The target is a bacterial toxin of the RelE/ParE family, from a type II toxin-antitoxin system. Its binding site is a patch of largely hydrophobic strands, bordered by polar and charged helical residues.

The target sequence: MFEVIYNKQAERALLKLPDNLAKRIRKKMRIIAQNPYGHHNNVTKLKDRPGYRLRVGDWRVIYKILDGQVCILVVKIAPRGSVYR

The starting design, a 63-residue minibinder: QEKKYSNKEAMRIAAEYARKAKTKKEKDAAIDELVKIFANTPKGMSRKEVIEIFNELTGEEEQ

Predicted structure:
Amino acid sequence: MFEVIYNKQAERALLKLPDNLAKRIRKKMRIIAQNPYGHHNNVTKLKDRPGYRLRVGDWRVIYKILDGQVCILVVKIAPRGSVYR
Amino acid sequence: QEKKYSNKEAMRIAAEYARKAKTKKEKDAAIDELVKIFANTPKGMSRKEVIEIFNELTGEEEQ
Repeated sequence: MFEVIYNKQAERALLKLPDNLAKRIRKKMRIIAQNPYGHHNNVTKLKDRPGYRLRVGDWRVIYKILDGQVCILVVKIAPRGSVYR
Repeated sequence: QEKKYSNKEAMRIAAEYARKAKTKKEKDAAIDELVKIFANTPKGMSRKEVIEIFNELTGEEEQ
């Protein structure tokens, strides 16, 4: 239903990850895209800005829901502690 | 032209432009084209919104 789009930084980060971790991240994003506003474990809403944070292992995925475009935009993939709050 | 785009198609195209554009001139040209593309989607998108989305798609830290 919603399309998952990864920005330039996120795509490069995925290419650097072990294949199984990158697959887990892509799979979790597809599940979220099926019901973006539903409950999802390891997802929290960001403070002080639009968007959400998904935890996968030691990595954090920052994404935004673009209702009008029917898309989820992944804006950053980074290790814990280096991601927006 | 009368090419119509779904909102998803327009976002995919925007992502491609963001990956390719390196110089300011290329980025400005991409934004001009994206404004036209998004005008032909059901939702539409203002130039300001196109610029914001394009910047997020590039992943630049100094917006």

All structures and binding effects here are computed, not measured. Initially, the binder's first helix rests Met11 on the target's Ile5, Leu66, Gln69 and Cys71, while its third helix hydrogen-bonds to the target's Asn7 and Lys8. Each step alters the best design so far, the parent.

Is binding tightened or loosened by swapping alanine 15 to glutamine, isoleucine 53 to leucine, glutamate 56 to leucine and glutamate 60 to aspartate? Ala15 and Ile53 graze the target's Ile5 and Leu66 respectively, Glu56 salt-bridges its Lys64, and Glu60 has no steady partner.

Tightened, the prediction says, and this becomes the parent. Leu56 lies against the target's Lys64, Leu73 and Val75, Gln15 hydrogen-bonds to its Tyr6 backbone and Glu11, and binder Arg19 also pairs with Glu11. Hydrophobic cover and polar bonds may both contribute.

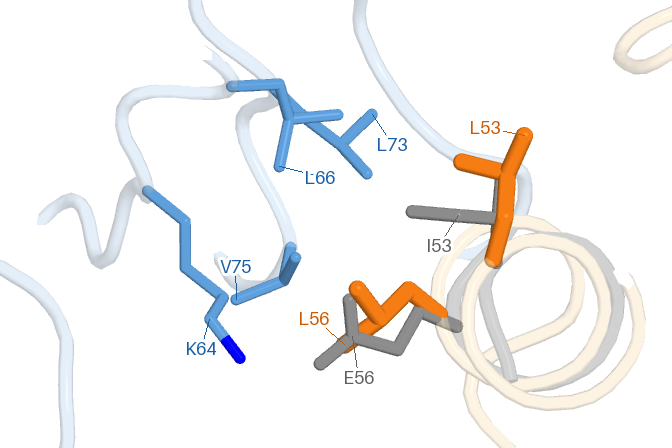
Glutamate 56 to leucine and isoleucine 53 to leucine, old side chains gray and new orange, with target Lys64, Leu66, Leu73 and Val75 in blue. In every panel, a dashed line is a polar contact in that particular model; the text follows the consensus of the predictions, so the two can differ.

Does swapping alanine 18 to asparagine and threonine 58 to lysine enhance binding? Both old residues brush the target's Lys8.

No, predicted binding is about the same, so the parent stays. Neither newcomer finds a firm contact, and the binder's Arg19 loses its salt bridge.

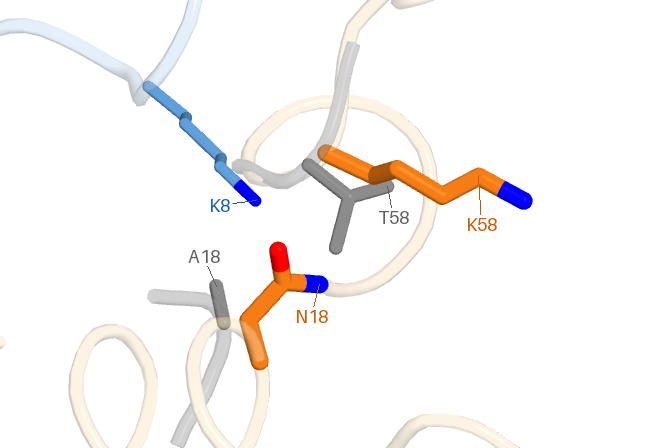
Threonine 58 to lysine and alanine 18 to asparagine, near target Lys8.

Could asparagine 7 to serine with glycine 59 to aspartate be favourable? The binder's Asn7 leans on target Gln69, while Gly59, in the tail, skims target Asn7.

The pair is modelled as neutral and is dropped. Ser7 keeps the contact, and Asp59 bonds backbone to backbone with target Gln9, perhaps offset by lost packing on target Ile5 and Leu73.

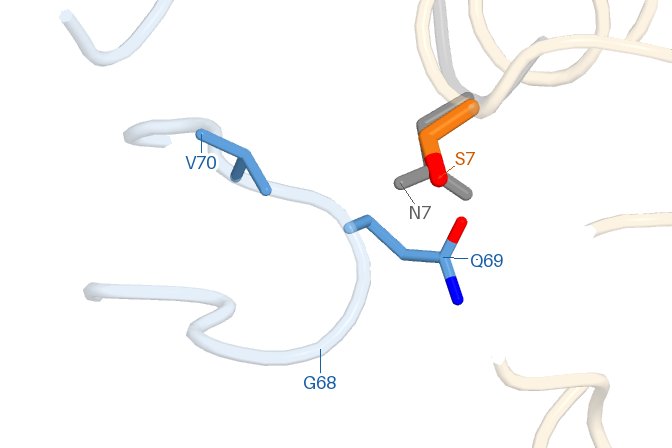
Asparagine 7 to serine, beside target Gly68, Gln69 and Val70.

With arginine 19 to phenylalanine and glycine 59 to aspartate, does the grip tighten or loosen? Arg19, on the first helix, salt-bridges target Glu11.

It is predicted to tighten greatly, and both swaps carry forward. Phe19 nestles against the target's Asn7, Lys8 and Glu11, Asp59 bonds to its Gln9 backbone, and Asp60 now salt-bridges its Arg12. Since Asp59 brought no gain alongside Ser7, the ring probably matters, alone or together with the tail.

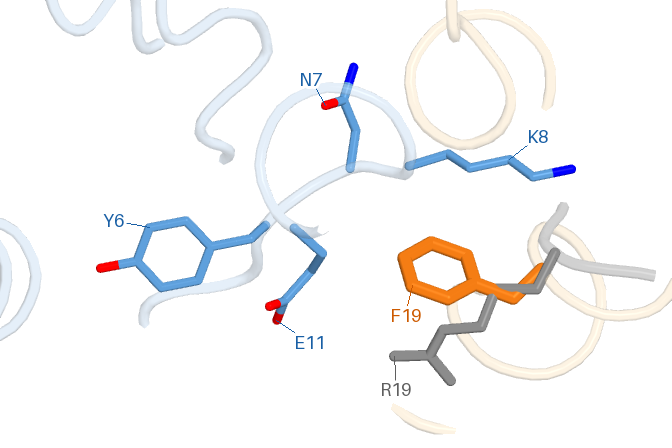
Arginine 19 to phenylalanine, with target Tyr6, Asn7, Lys8 and Glu11.

Is binding enhanced by arginine 12 to leucine, phenylalanine 19 to tyrosine, leucine 53 to tyrosine and glutamine 63 to phenylalanine? The binder's Arg12 pairs with target Glu3, Phe19 covers the Lys8 patch, and the others touch only lightly.

No, expected binding falls sharply. No reliable bound arrangement emerges, so contacts cannot identify a culprit.

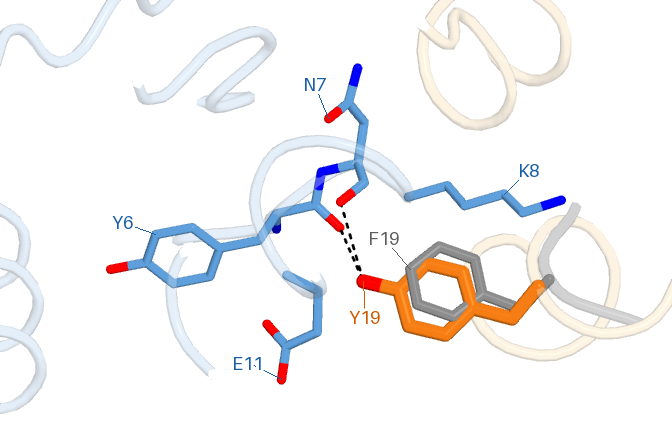
Phenylalanine 19 to tyrosine, near target Asn7, Lys8 and Glu11.

Might lysine 8 to glutamate, arginine 12 to glutamine, phenylalanine 19 to isoleucine and glutamate 61 to glutamine be favourable? Besides Phe19's packing, the binder's Lys8 and Arg12 meet target Glu3, and Glu61 grazes target Gln9.

No, they compute as strongly unfavourable, leaving the binder's placement uncertain. Trading positive charges for a negative one beside Glu3 is one plausible cause.

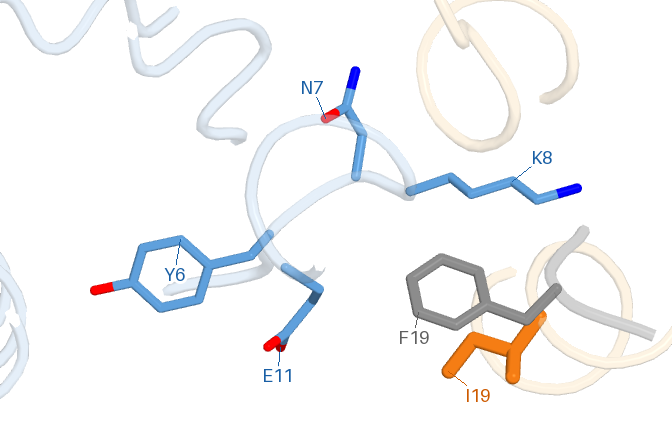
Phenylalanine 19 to isoleucine, near target Asn7, Lys8 and Glu11.

Do aspartate 59 to glutamine and aspartate 60 to tryptophan tighten or loosen binding? These tail residues hold the target's Gln9 backbone, Lys8 and Arg12.

They loosen it considerably in the model. Gln59 only skims the target, and Trp60 sits on its Val75 instead, apparently a poor exchange for the backbone bond and salt bridge.

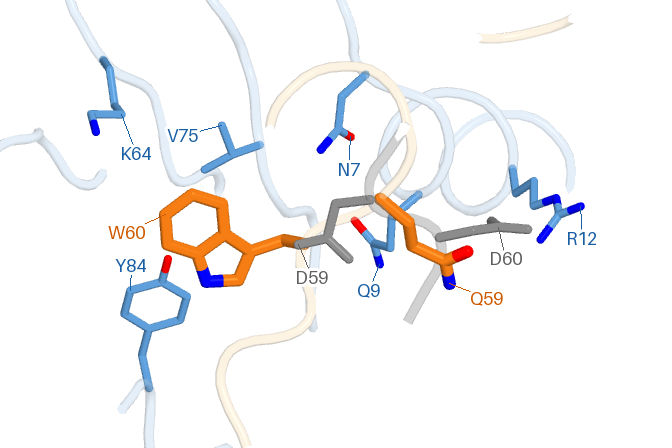
Aspartate 60 to tryptophan and aspartate 59 to glutamine, the old binder overlaid on the new pose, with target Gln9, Arg12 and Val75.

Does a variant with asparagine 7 to leucine and aspartate 59 to valine bind better? The originals meet the target's Gln69 and Gln9, at opposite ends of the site.

No, it is predicted to bind far worse, with no dependable placement. Branched valine may suit the tail's backbone poorly, but that is conjecture.

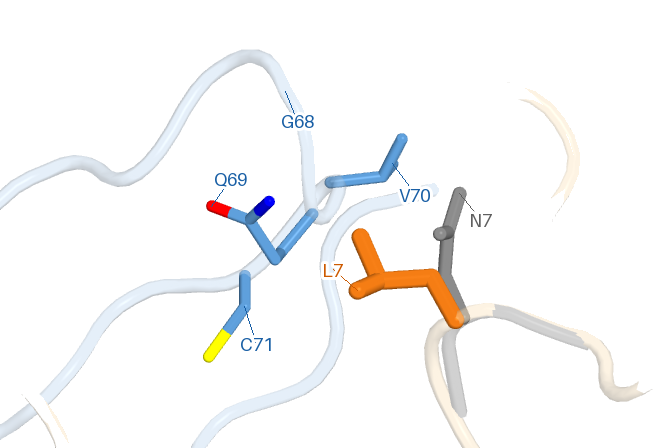
Asparagine 7 to leucine, overlaid on the parent's pose, near target Gln69 and Cys71.

Would phenylalanine 19 to leucine with leucine 53 to alanine be a favourable change? Phe19 spans the target's Asn7, Lys8 and Glu11, and Leu53 brushes its Leu66 and Leu73.

No, the computed loss is large. Leu19 reaches only Lys8, Ala53 has no steady contact, and the tail loses its Gln9 bond and salt bridge. The ring may help seat the tail.

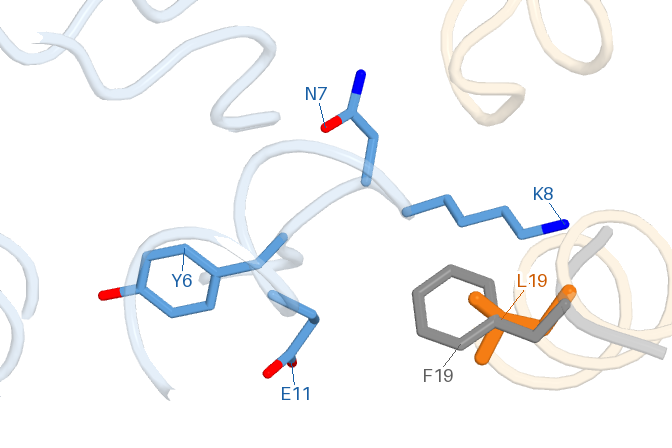
Phenylalanine 19 to leucine, near target Asn7, Lys8 and Glu11.

With asparagine 7 to threonine and arginine 12 to tyrosine, is binding tighter or looser? The asparagine touches target Gln69, while the arginine salt-bridges target Glu3 and rests on Ile5.

Much looser, by prediction. Both newcomers keep those neighbours, but Tyr12 offers Glu3 only a hydrogen bond, suggesting that the charge matters.

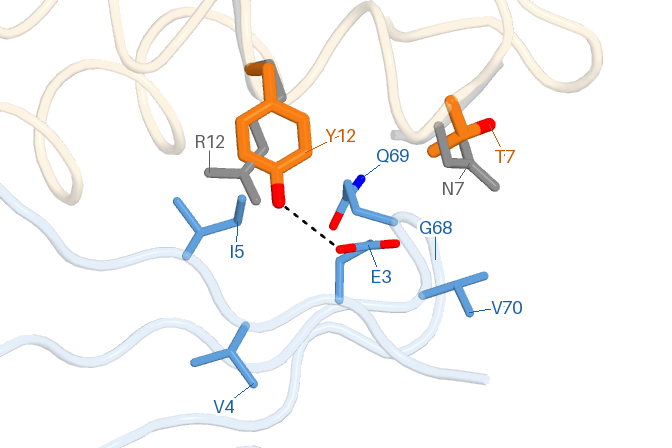
Arginine 12 to tyrosine and asparagine 7 to threonine, with target Glu3, Ile5 and Gln69.

Do lysine 22 to aspartate, aspartate 60 to tyrosine, glutamate 61 to asparagine and glutamine 63 to arginine enhance binding? Of these loop residues, only Asp60 is firmly engaged, with the target's Lys8 and Arg12.

No, modelled binding drops steeply. Tyr60 goes to target Val75, as tryptophan did, and Asp59's bond to target Gln9 disappears. An aromatic here may draw the tail out of place.

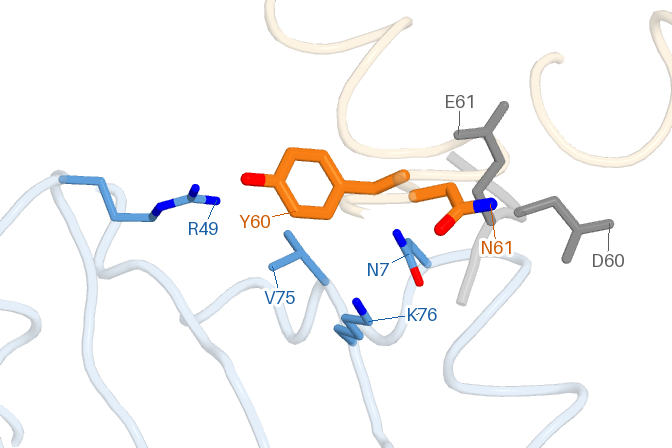
Aspartate 60 to tyrosine and glutamate 61 to asparagine, the old binder overlaid on the new pose, with target Asn7, Arg49, Val75 and Lys76.

Can we call phenylalanine 38 to tyrosine with leucine 57 to valine favourable? Phe38, on the second helix, grazes target Gln69, and Leu57 shares a backbone hydrogen bond with target Lys8.

No, the prediction is much worse and yields no trustworthy complex. Valine's weak preference for helices could disturb that bond, though the tyrosine may share the blame.

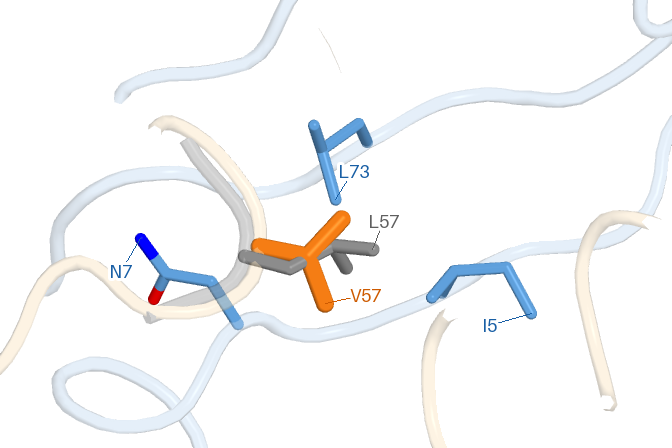
Leucine 57 to valine, with target Ile5, Asn7 and Leu73.

Is the hold tightened or loosened by phenylalanine 19 to alanine and glutamate 62 to arginine? Phe19 covers the target's Lys8 patch, while Glu62 skims its Lys16 and Lys76.

Greatly loosened, according to the model. Ala19 hardly reaches Lys8, and the backbone bonds to target Lys8 and Gln9 vanish. Arg62 also lands near the target's Arg12, probably adding repulsion.

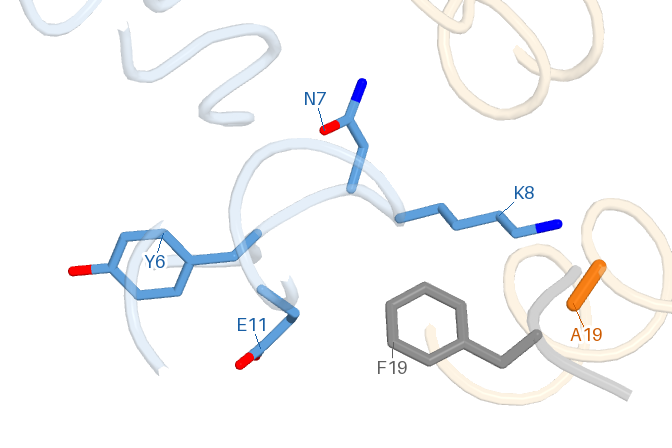
Phenylalanine 19 to alanine, near target Asn7, Lys8 and Glu11.

Does glutamine 15 to alanine with phenylalanine 19 to tyrosine improve binding? Gln15, a helical turn from Phe19, touches the target's Ile5 and bonds to its Tyr6 backbone.

No, predicted binding is much reduced. Ala15 loses that bond, and Tyr19 merely brushes target Lys8. Even an added hydroxyl may be unwelcome, although the two effects cannot be separated.

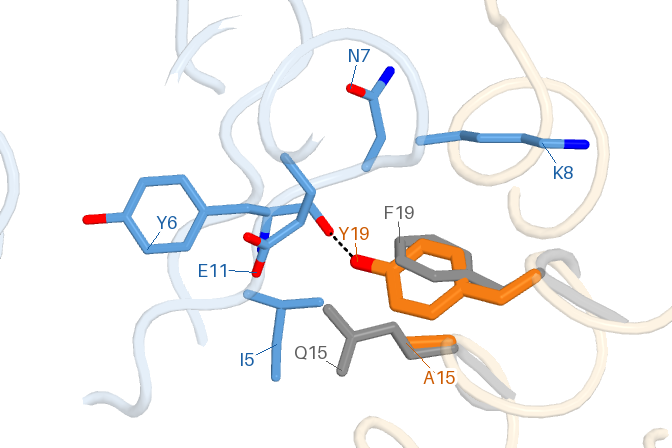
Phenylalanine 19 to tyrosine and glutamine 15 to alanine, with target Ile5, Tyr6, Lys8 and Glu11.

Could methionine 11 to tyrosine and lysine 43 to tyrosine favour binding? Met11 fits against the target's Ile5, Gln69 and Cys71, and Lys43, in a loop, rests on its Gly68.

No, they are computed to be very harmful, and no convincing arrangement appears. A rigid ring may not fit where flexible methionine does.

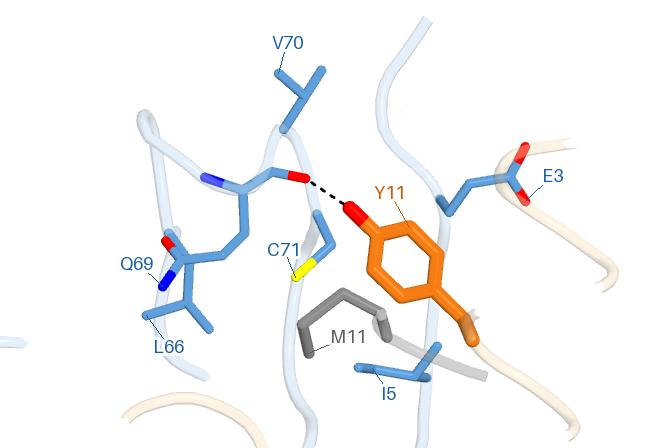
Methionine 11 to tyrosine, among target Ile5, Leu66, Gln69 and Cys71.

With leucine 53 to methionine and glutamate 61 to glycine, is binding tightened or loosened? Leu53 lightly touches the target's Leu66 and Leu73, and Glu61 its Gln9.

Tightened, the prediction suggests, and both swaps are kept. Met53 has no steady contact and Gly61 only grazes Gln9, but binder Leu57 regains its packing on Leu73. The benefit may be indirect, as the swapped residues' own contacts don't explain it.

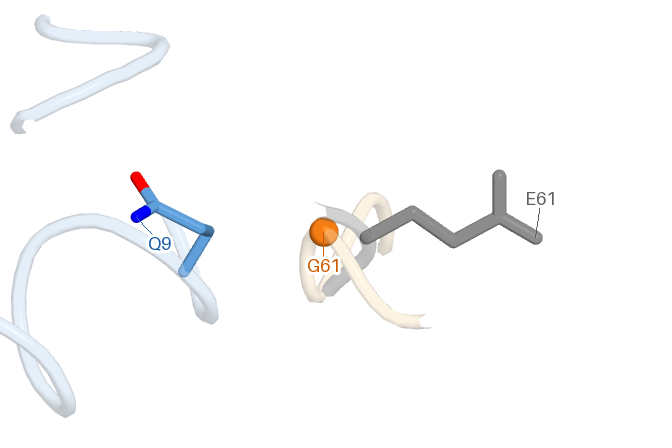
Glutamate 61 to glycine, beside target Gln9.

That design is the best overall, with a confidently modelled interface and far better predicted binding than the start. It carries Gln15, Phe19, Met53, Leu56, Asp59, Asp60 and Gly61.

Its sequence: QEKKYSNKEAMRIAQEYAFKAKTKKEKDAAIDELVKIFANTPKGMSRKEVIEMFNLLTDDGEQ

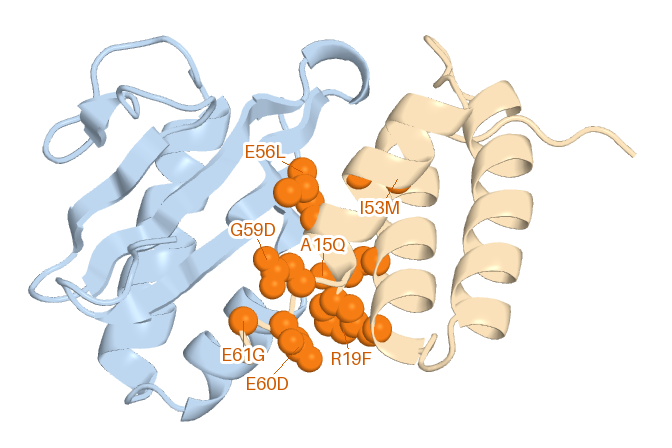
The whole final complex, target pale blue and binder pale orange, with side chains that differ from the start as orange spheres.

On the binder's first helix, the predictions favour flexible Met11 over the target's Ile5 and Cys71, Gln15 bonding to its Tyr6 backbone, and Phe19 across its Asn7, Lys8 and Glu11. Positive residues at binder positions 8 and 12, near target Glu3, also look worth keeping. On the third helix, they favour leucines at 56 and 57, which cover the area around target Leu73 while their backbones bond to its Asn7 and Lys8. In the tail, they favour Asp59 against the target's Gln9 backbone and a negative charge at 60 facing its Arg12.

They disfavour aromatics at binder positions 11 and 60, valine at 57 or 59, an uncharged residue at 12, and tyrosine or smaller side chains at 19. Every swap came with others, so these preferences remain inferences from combinations.